Nanobody design against a bacterial helix-turn-helix domain-containing protein

Target sequence: MPANVVTTEDLYFFKEELLQEIKNLFETHGTPKRKWLRSQDVQDLLCISAGTLHNLRDKGILPHSKISGVILYEYEDIVEVIRRNKV

Starting nanobody, numbered sequentially along the chain: QVQLQESGGGLVQAGGSLRLSCTTSGLTDLLIAMSWFRQAPGEEREFVGAISWIGGDTDYADSVKGRFTISRDNAKNTFYLQMNSLKTEDTAVYYCAARTLRPDGSLEKVDYWGQGTQVTVSS

Folding the sequences together gives this model.
Amino acid sequence: MPANVVTTEDLYFFKEELLQEIKNLFETHGTPKRKWLRSQDVQDLLCISAGTLHNLRDKGILPHSKISGVILYEYEDIVEVIRRNKV
Amino acid sequence: QVQLQESGGGLVQAGGSLRLSCTTSGLTDLLIAMSWFRQAPGEEREFVGAISWIGGDTDYADSVKGRFTISRDNAKNTFYLQMNSLKTEDTAVYYCAARTLRPDGSLEKVDYWGQGTQVTVSS
């Protein structure tokens, strides 16, 4: 059964994604477009628990941004963590 | 060309122990996790356990929790499955698998599989 309700948090996430895309278009002349992930996306991608993701943030290993209560991660930062094998 | 090779399978009595090894070579993708699966005759392939590359998180199927342990030795490109307190129900072909992310900047996951090694637990 698909989700029956769009929450206020869903709208904030959509808004922040849209604003980031618009900002990227205005700021990036010739710069590659950035990809953003939420915590659940990172957990699924790296096959890690929420606790491990929290530790990666706290130790400064995985850069992140907090916008309107939502934590966002840049795709390239995640790739760099994998390449460095820094856990 | 990515290769995963399992070894260490064989015949063991119930209550016994066995350690499986999975050696990787030619892996150029971004490694995310290593996992073990098993398949008994006439059954679907069953998840056994996994270890994440980042963070070392482990996860195990309920049927093996407390008896099986996954570990890694990056210096030897080898992952292990230590199986203790073996039961006849553990009889199966065991496969290792590598979950990777393509190095082309996509979020697309790719899985590589080994050939499998037979484990037989006699009563």
């Amino acid at each position: 059964m698909p989700a029956n309700v769009v929450t206020t948090e869903d709208l904030y996430f959509f808004k922040e994604e849209l604003l980031q895309e618009i900002k990227n278009l205005f700021e990036t002349h010739g710069t590659p477009k950035r990809k953003w992930l939420r915590s659940q996306d990172v957990q699924d991608l790296l096959c890690i628990s929420a606790g491990t993701l929290h530790n990666l943030r706290d130790k400064g290993i995985l850069p992140h941004s907090k916008i309107s209560g939502v934590i966002l991660y840049e795709y390239e930062d995640i790739v760099e963590v994998i390449r460095r094998n820094k856990v | 060309q990515v290769q995963l090779q399992e070894s260490g399978g064989g015949l063991v009595q119930a209550g016994g122990s066995l350690r499986l090894s999975c050696t990787t070579s030619g892996l150029t993708d971004l490694l995310i996790a290593m996992s073990w699966f098993r398949q008994a005759p006439g059954e679907e392939r069953e998840f056994v356990g996994a270890i994440s590359w980042i963070g070392g998180d482990t996860d195990y199927a309920d049927s093996v929790k407390g008896r099986f342990t996954i570990s890694r030795d990056n210096a030897k490109n080898t992952f292990y499955l230590q199986m203790n307190s073996l039961k006849t129900e553990d009889t199966a072909v065991y496969y290792c698998a590598a979950r990777t992310l393509r190095p082309d900047g996509s979020l697309e996951k790719v899985d590589y599989w080994g050939q499998g090694t037979q484990v037989t637990v006699s009563s």

All structures here are predictions, and every binding outcome was computed from them rather than measured.

Variant 1. With p.Leu30Asn + p.Ile54Thr + p.Gly105Pro in the binder, computed binding went down from the starting design. Leu30 in CDR1 had rested against target Val79 and Ile82, and Ile54 in CDR2 against target Leu56, Val81, Ile82 and Asn85. Gly105 in CDR3 had only grazed the target. The variant could not be placed reliably, so its new contacts were unknown, but polar side chains probably suited these hydrophobic surfaces poorly.

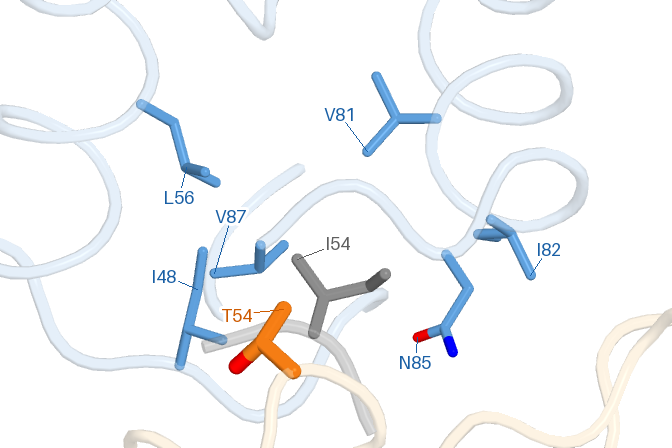
The p.Ile54Thr site, overlaid on the earlier pose, near target Leu56, Val81, Ile82 and Asn85, with the old side chain gray, the new one orange and target residues blue. The close-ups each come from a single predicted structure, whose polar contacts are dashed; only those that persist from model to model count as bonds in the text.

Variant 2. The combination p.Leu30Ile + p.Asp57Glu + p.Lys109Pro lowered computed binding and left the pose uncertain. Asp57 in CDR2 had hydrogen-bonded to target Ser49 and Thr52, and Lys109 in CDR3 to the backbone of target Asp44. Ile30 and Glu57 preserved their predecessors' chemistry, whereas proline cannot donate a hydrogen bond and restricts a loop. That made Pro109 a plausible, though unproven, cause.

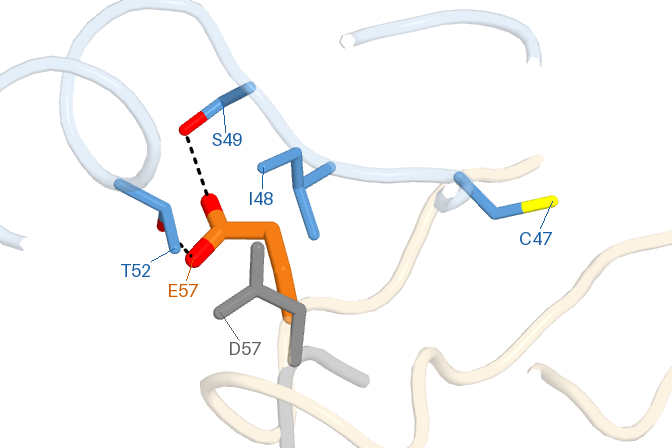
The p.Asp57Glu site beside target Ile48, Ser49 and Thr52.

Variant 3. After p.Ser52Asp + p.Asp57Leu, computed binding fell sharply, and no dependable complex emerged. Binder Ser52 in CDR2 had lain against target Cys47, which offers an aspartate no complementary charge. Leu57 could not reproduce the side-chain hydrogen bonds to target Ser49 and Thr52. Either change may have been costly.

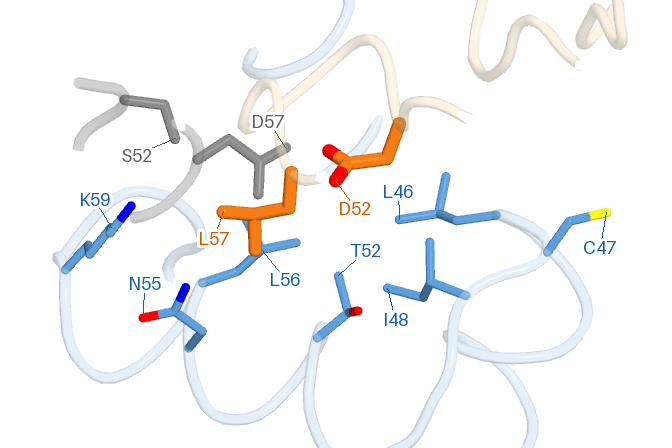
The p.Ser52Asp and p.Asp57Leu sites near target Cys47, Ile48 and Thr52.

Variant 4. With p.Ser52Arg + p.Asp57Glu + p.Thr100Val, computed binding rose greatly, and this became the running best. Arg52 kept the contact with target Cys47 and added a hydrogen bond to its backbone. Glu57 retained the bonds to target Ser49 and Thr52, while contact with target Ile48 passed to binder Ile54. Position 100 in CDR3 made no lasting contact before or after.

Elsewhere, binder Trp53 and Lys109 gained hydrogen bonds to the backbone of target Ile82 and Leu45, respectively, and binder Ala33 lost contact with target Cys47. Arginine's reach may have helped seat the interface, but no mutation was tested alone.

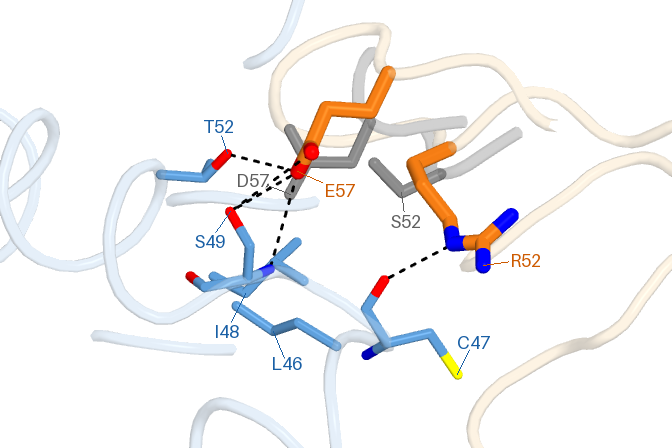
The p.Ser52Arg and p.Asp57Glu sites beside target Cys47, Ser49 and Thr52.

Variant 5. Introducing p.Arg52Lys + p.Ile54Thr + p.Arg99Gln sent computed binding far below the running best, without a trustworthy pose. Lysine kept the charge of Arg52 but lacked its flat guanidinium group, perhaps weakening the bond to target Cys47. Thr54 again offered less hydrophobic surface to target Leu56 and Val81. Arg99 in CDR3 had merely brushed target Cys47.

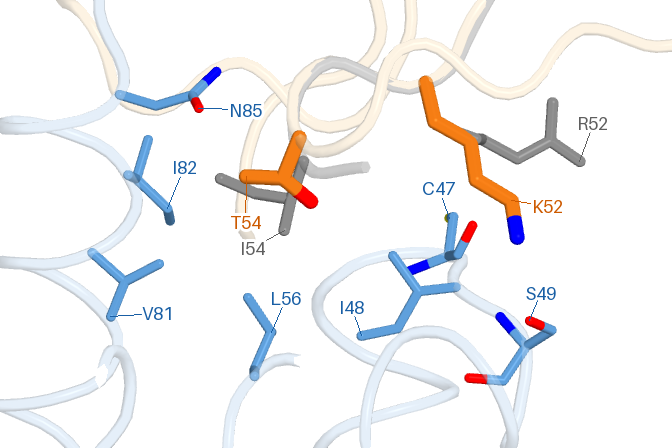
The p.Arg52Lys and p.Ile54Thr sites, overlaid on the earlier pose, near target Cys47, Leu56 and Val81.

Variant 6. The pair p.Arg52Met + p.Arg99Gly produced a steep drop in computed binding, and the binder's position was unresolved. Methionine is long, like arginine, but its side chain could not donate a hydrogen bond to the backbone of target Cys47. Gly99 gave up little contact, though it may have loosened CDR3.

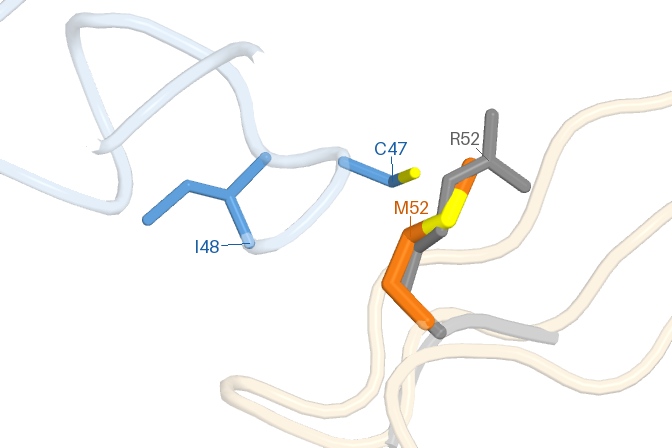
The p.Arg52Met site beside target Cys47 and Ile48.

Variant 7. For p.Glu57Met + p.Ser106Thr, computed binding went down heavily, with no reliable model of the complex. Ser106 in CDR3 had only skimmed target Lys35, and threonine was a modest change. Losing the carboxylate that engaged target Ser49 and Thr52 seemed the likelier cause, consistent with Leu57 in variant 3.

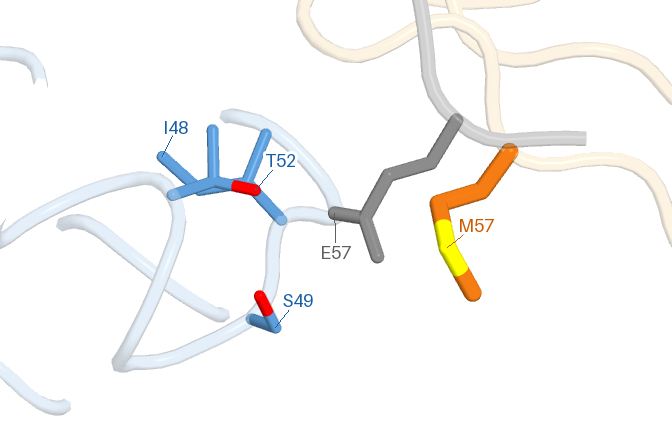
The p.Glu57Met site beside target Ile48, Ser49 and Thr52.

Variant 8. A large fall in computed binding followed p.Ile54Phe + p.Glu57Asp + p.Ser106Gly, and the pose was again doubtful. Phenylalanine may have been too bulky for the space Ile54 filled among target Ile48, Leu56, Val81 and Asn85. Asp57 had reached target Ser49 and Thr52 in the starting design, though it might have fitted less well alongside binder Arg52. Gly106 added flexibility at a marginal contact.

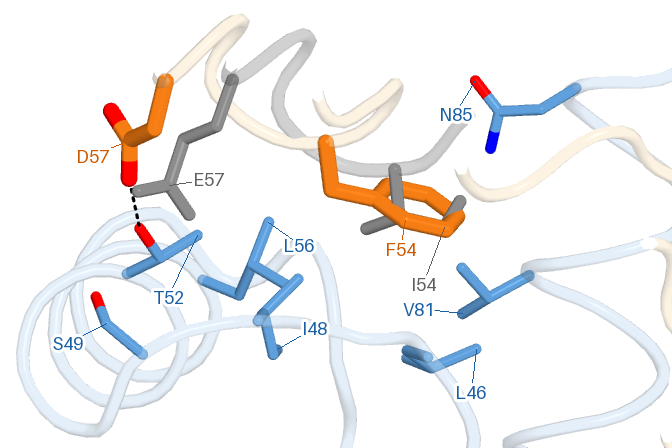
The p.Ile54Phe and p.Glu57Asp sites near target Ile48, Ser49, Thr52, Leu56 and Val81.

Variant 9. With p.Leu30Val + p.Arg99Asp, computed binding declined steeply and the binder had no well-defined placement. In the running best, Leu30 only lightly met target Val79, Ile82 and Arg83, as did Arg99 with target Cys47. Such faint contacts did not explain the loss. Shortening one side chain and reversing the other's charge may have disturbed the binder's loops.

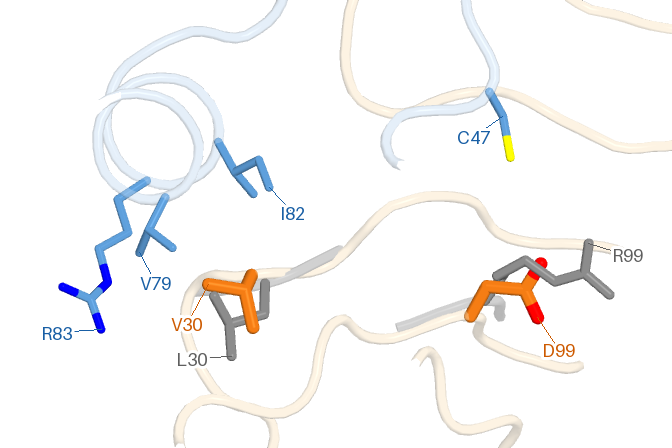
The p.Leu30Val and p.Arg99Asp sites near target Cys47, Val79, Ile82 and Arg83.

Variant 10. The pair p.Thr28Ile + p.Glu108Lys raised computed binding and was carried forward as the running best. Neither position 28 in CDR1 nor position 108 in CDR3 touched the target consistently, before or after, and binder Leu107 lost a contact with target Lys35. The contacts left the gain unexplained. An effect on loop shape or overall charge was possible.

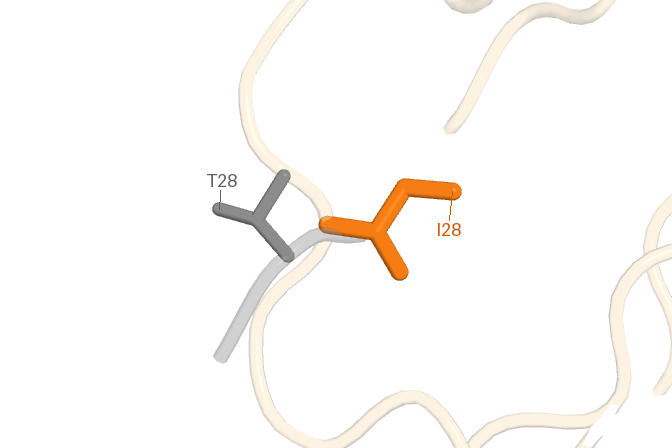
The p.Thr28Ile site, with no target residue close enough to draw.

Variant 11. After p.Val110Arg + p.Asp111Lys, computed binding was essentially unchanged, so the running best stood. Both CDR3 positions stayed free of persistent target contacts, which probably let them tolerate positive charge. Binder Lys76 gained a hydrogen bond to the backbone of target Asn85, and binder Lys109 settled against target Leu45, without a net benefit.

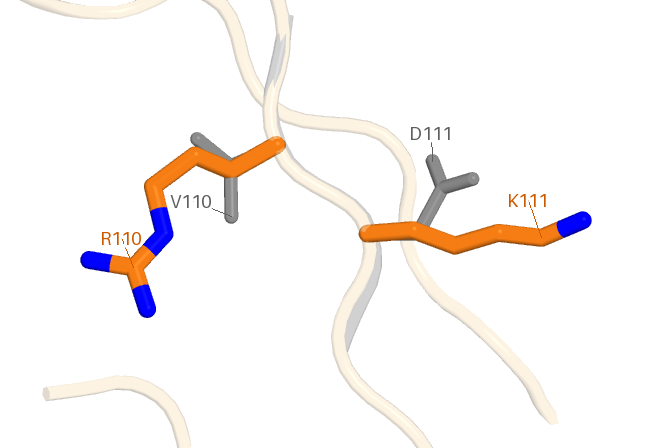
The p.Val110Arg and p.Asp111Lys sites, with no target residue near enough to show.

Variant 12. Combining p.Leu30Ile + p.Arg52Tyr + p.Leu101Tyr drove computed binding far down and yielded no credible pose. Leu30 had lain against target Ile82 and Arg83, Arg52 had bonded to target Cys47, and Leu101 in CDR3 had nestled against target Leu45 and Tyr75. Two rigid aromatic rings may have fitted poorly where more flexible side chains had been, but with three contact sites altered, the cause was unclear.

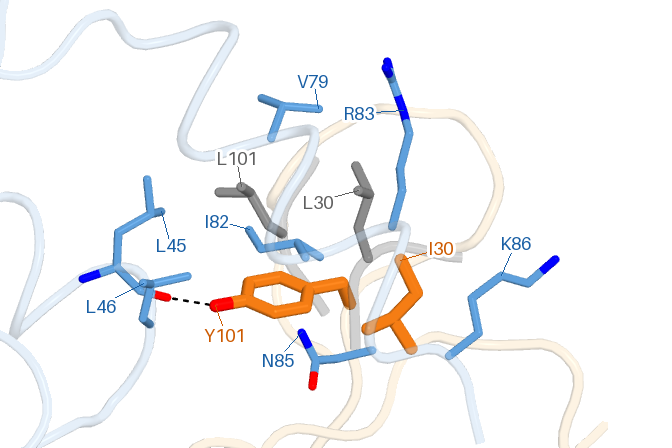
The p.Leu30Ile and p.Leu101Tyr sites near target Leu45, Val79, Ile82 and Arg83.

Variant 13. With p.Arg99Leu + p.Asp111Lys, computed binding held about level, and neither mutation was kept. Arg99 had no regular target contact in the running best, Leu99 just grazed target Cys47, and position 111 remained uninvolved. Arginine thus appeared dispensable at 99 in this setting, although that did not show that glutamine, glycine or aspartate had been harmless.

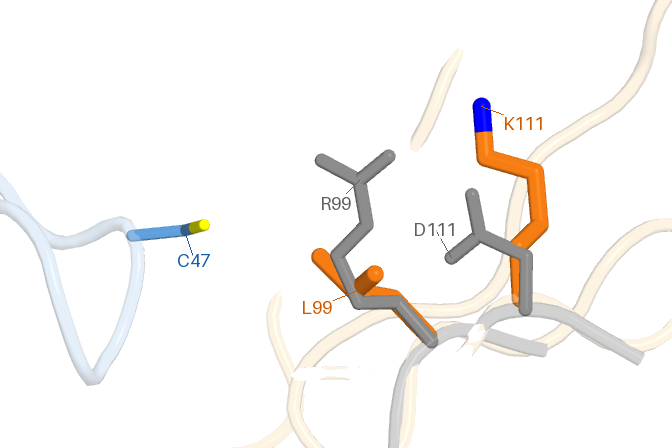
The p.Arg99Leu and p.Asp111Lys sites, with target Cys47 drawn.

Variant 14. The set p.Ile28Thr + p.Leu30Ser + p.Trp53Arg cut computed binding severely, leaving the complex poorly defined. Trp53 in CDR2 had hydrogen-bonded to the backbone of target Ile82, and had both leaned on target Asn85 and bonded to it through its own backbone. Arginine removed that broad ring and may have been repelled by target Arg83 and Lys86. Ser30 sacrificed hydrophobic surface facing target Ile82, while Thr28 reversed part of variant 10.

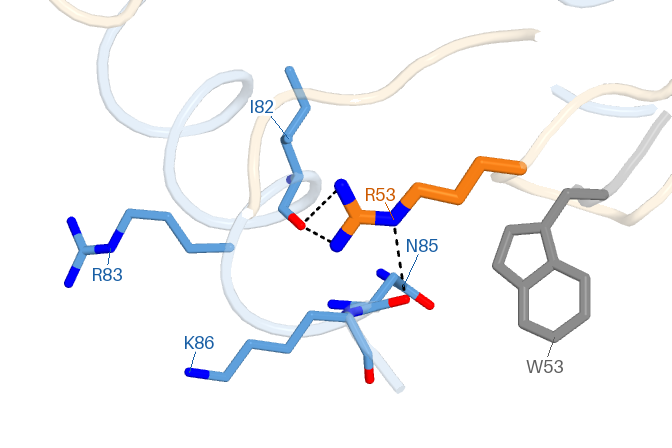
The p.Trp53Arg site near target Ile82, Arg83, Asn85 and Lys86.

Variant 15. Under p.Asp29Glu + p.Ile32Val + p.Arg102Met, computed binding went down. Asp29 in CDR1 had formed a salt bridge with target Arg83, which Glu29 did not keep despite its matching charge. Val32 still contacted target Leu46 and Cys47, and Met102, like Arg102, only brushed target Tyr75. Binder Leu30 also lost contact with target Arg83, and binder Lys109 its bond to the backbone of target Leu45. These losses plausibly accounted for the decline.

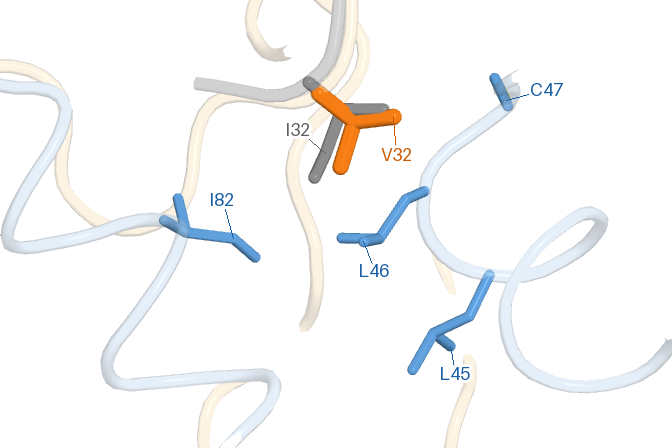
The p.Ile32Val site near target Leu45, Leu46, Cys47 and Ile82.

Variant 16. With p.Asp29Glu + p.Leu101Gln + p.Gly105Asn, computed binding dropped a long way, and the pose could not be trusted. Glu29 again put the salt bridge to target Arg83 at risk. Gln101 brought a polar amide to the site facing target Leu45 and Tyr75, probably a poor substitute for leucine. Gly105 had scarcely met target Tyr75, but asparagine may have constrained the loop.

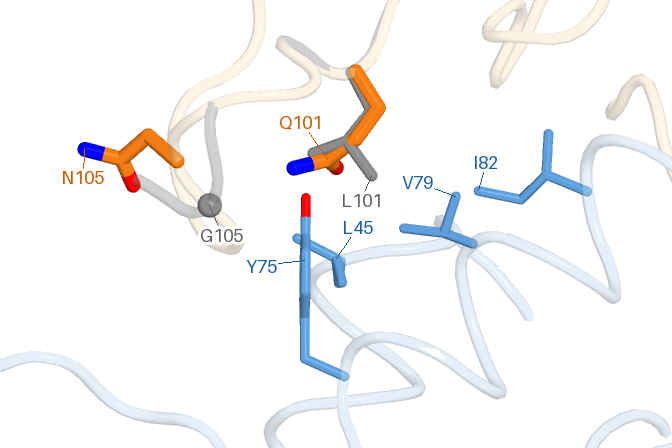
The p.Leu101Gln and p.Gly105Asn sites, overlaid on the earlier pose, near target Leu45 and Tyr75.

The best design overall was variant 10, carrying p.Thr28Ile + p.Ser52Arg + p.Asp57Glu + p.Thr100Val + p.Glu108Lys. Its computed binding was far above that of the starting design, and its interface was predicted with moderate confidence.

Final sequence: QVQLQESGGGLVQAGGSLRLSCTTSGLIDLLIAMSWFRQAPGEEREFVGAIRWIGGETDYADSVKGRFTISRDNAKNTFYLQMNSLKTEDTAVYYCAARVLRPDGSLKKVDYWGQGTQVTVSS

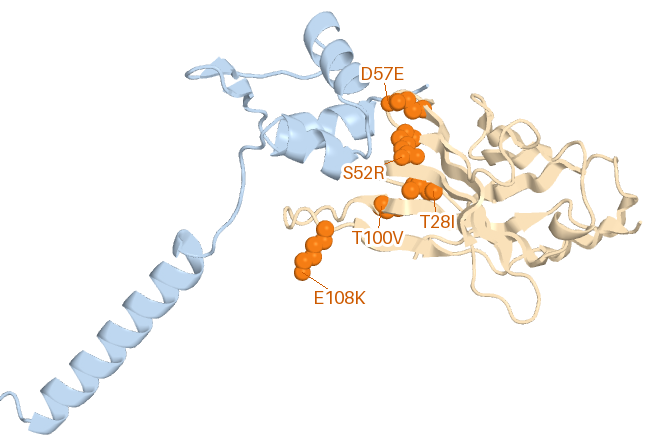
The final complex, with the target pale blue, the binder pale orange and side chains that differ from the start shown as orange spheres.

The predictions favored polar partners for the target's Cys47 to Thr52 stretch: binder Arg52 for the backbone of Cys47, and a carboxylate at binder position 57, glutamate in the best design, for Ser49 and Thr52. Around these, they favored aliphatic side chains on the target's largely helical hydrophobic surfaces. Binder Leu30 covered target Ile82, Ile32 met target Leu46 and Cys47, and Ile54 sat among target Ile48, Leu56 and Val81. Binder Leu101 and Leu107 shared target Leu45 and Tyr75.

The favored interface also paired binder Asp29 with target Arg83, binder Trp53 with target Ile82 and Asn85, and binder Lys109 with the backbone of target Asp44 and Leu45. Binder positions 110 and 111 tolerated positive charge without gain.

Because mutations always came in groups, individual preferences remained inferences. On that basis, the predictions argued against polar residues at binder positions 30, 54 and 101, aromatic rings at 54 and 101, hydrophobic residues at 57, proline at 109, lengthening Asp29, and replacing Arg52 or Trp53.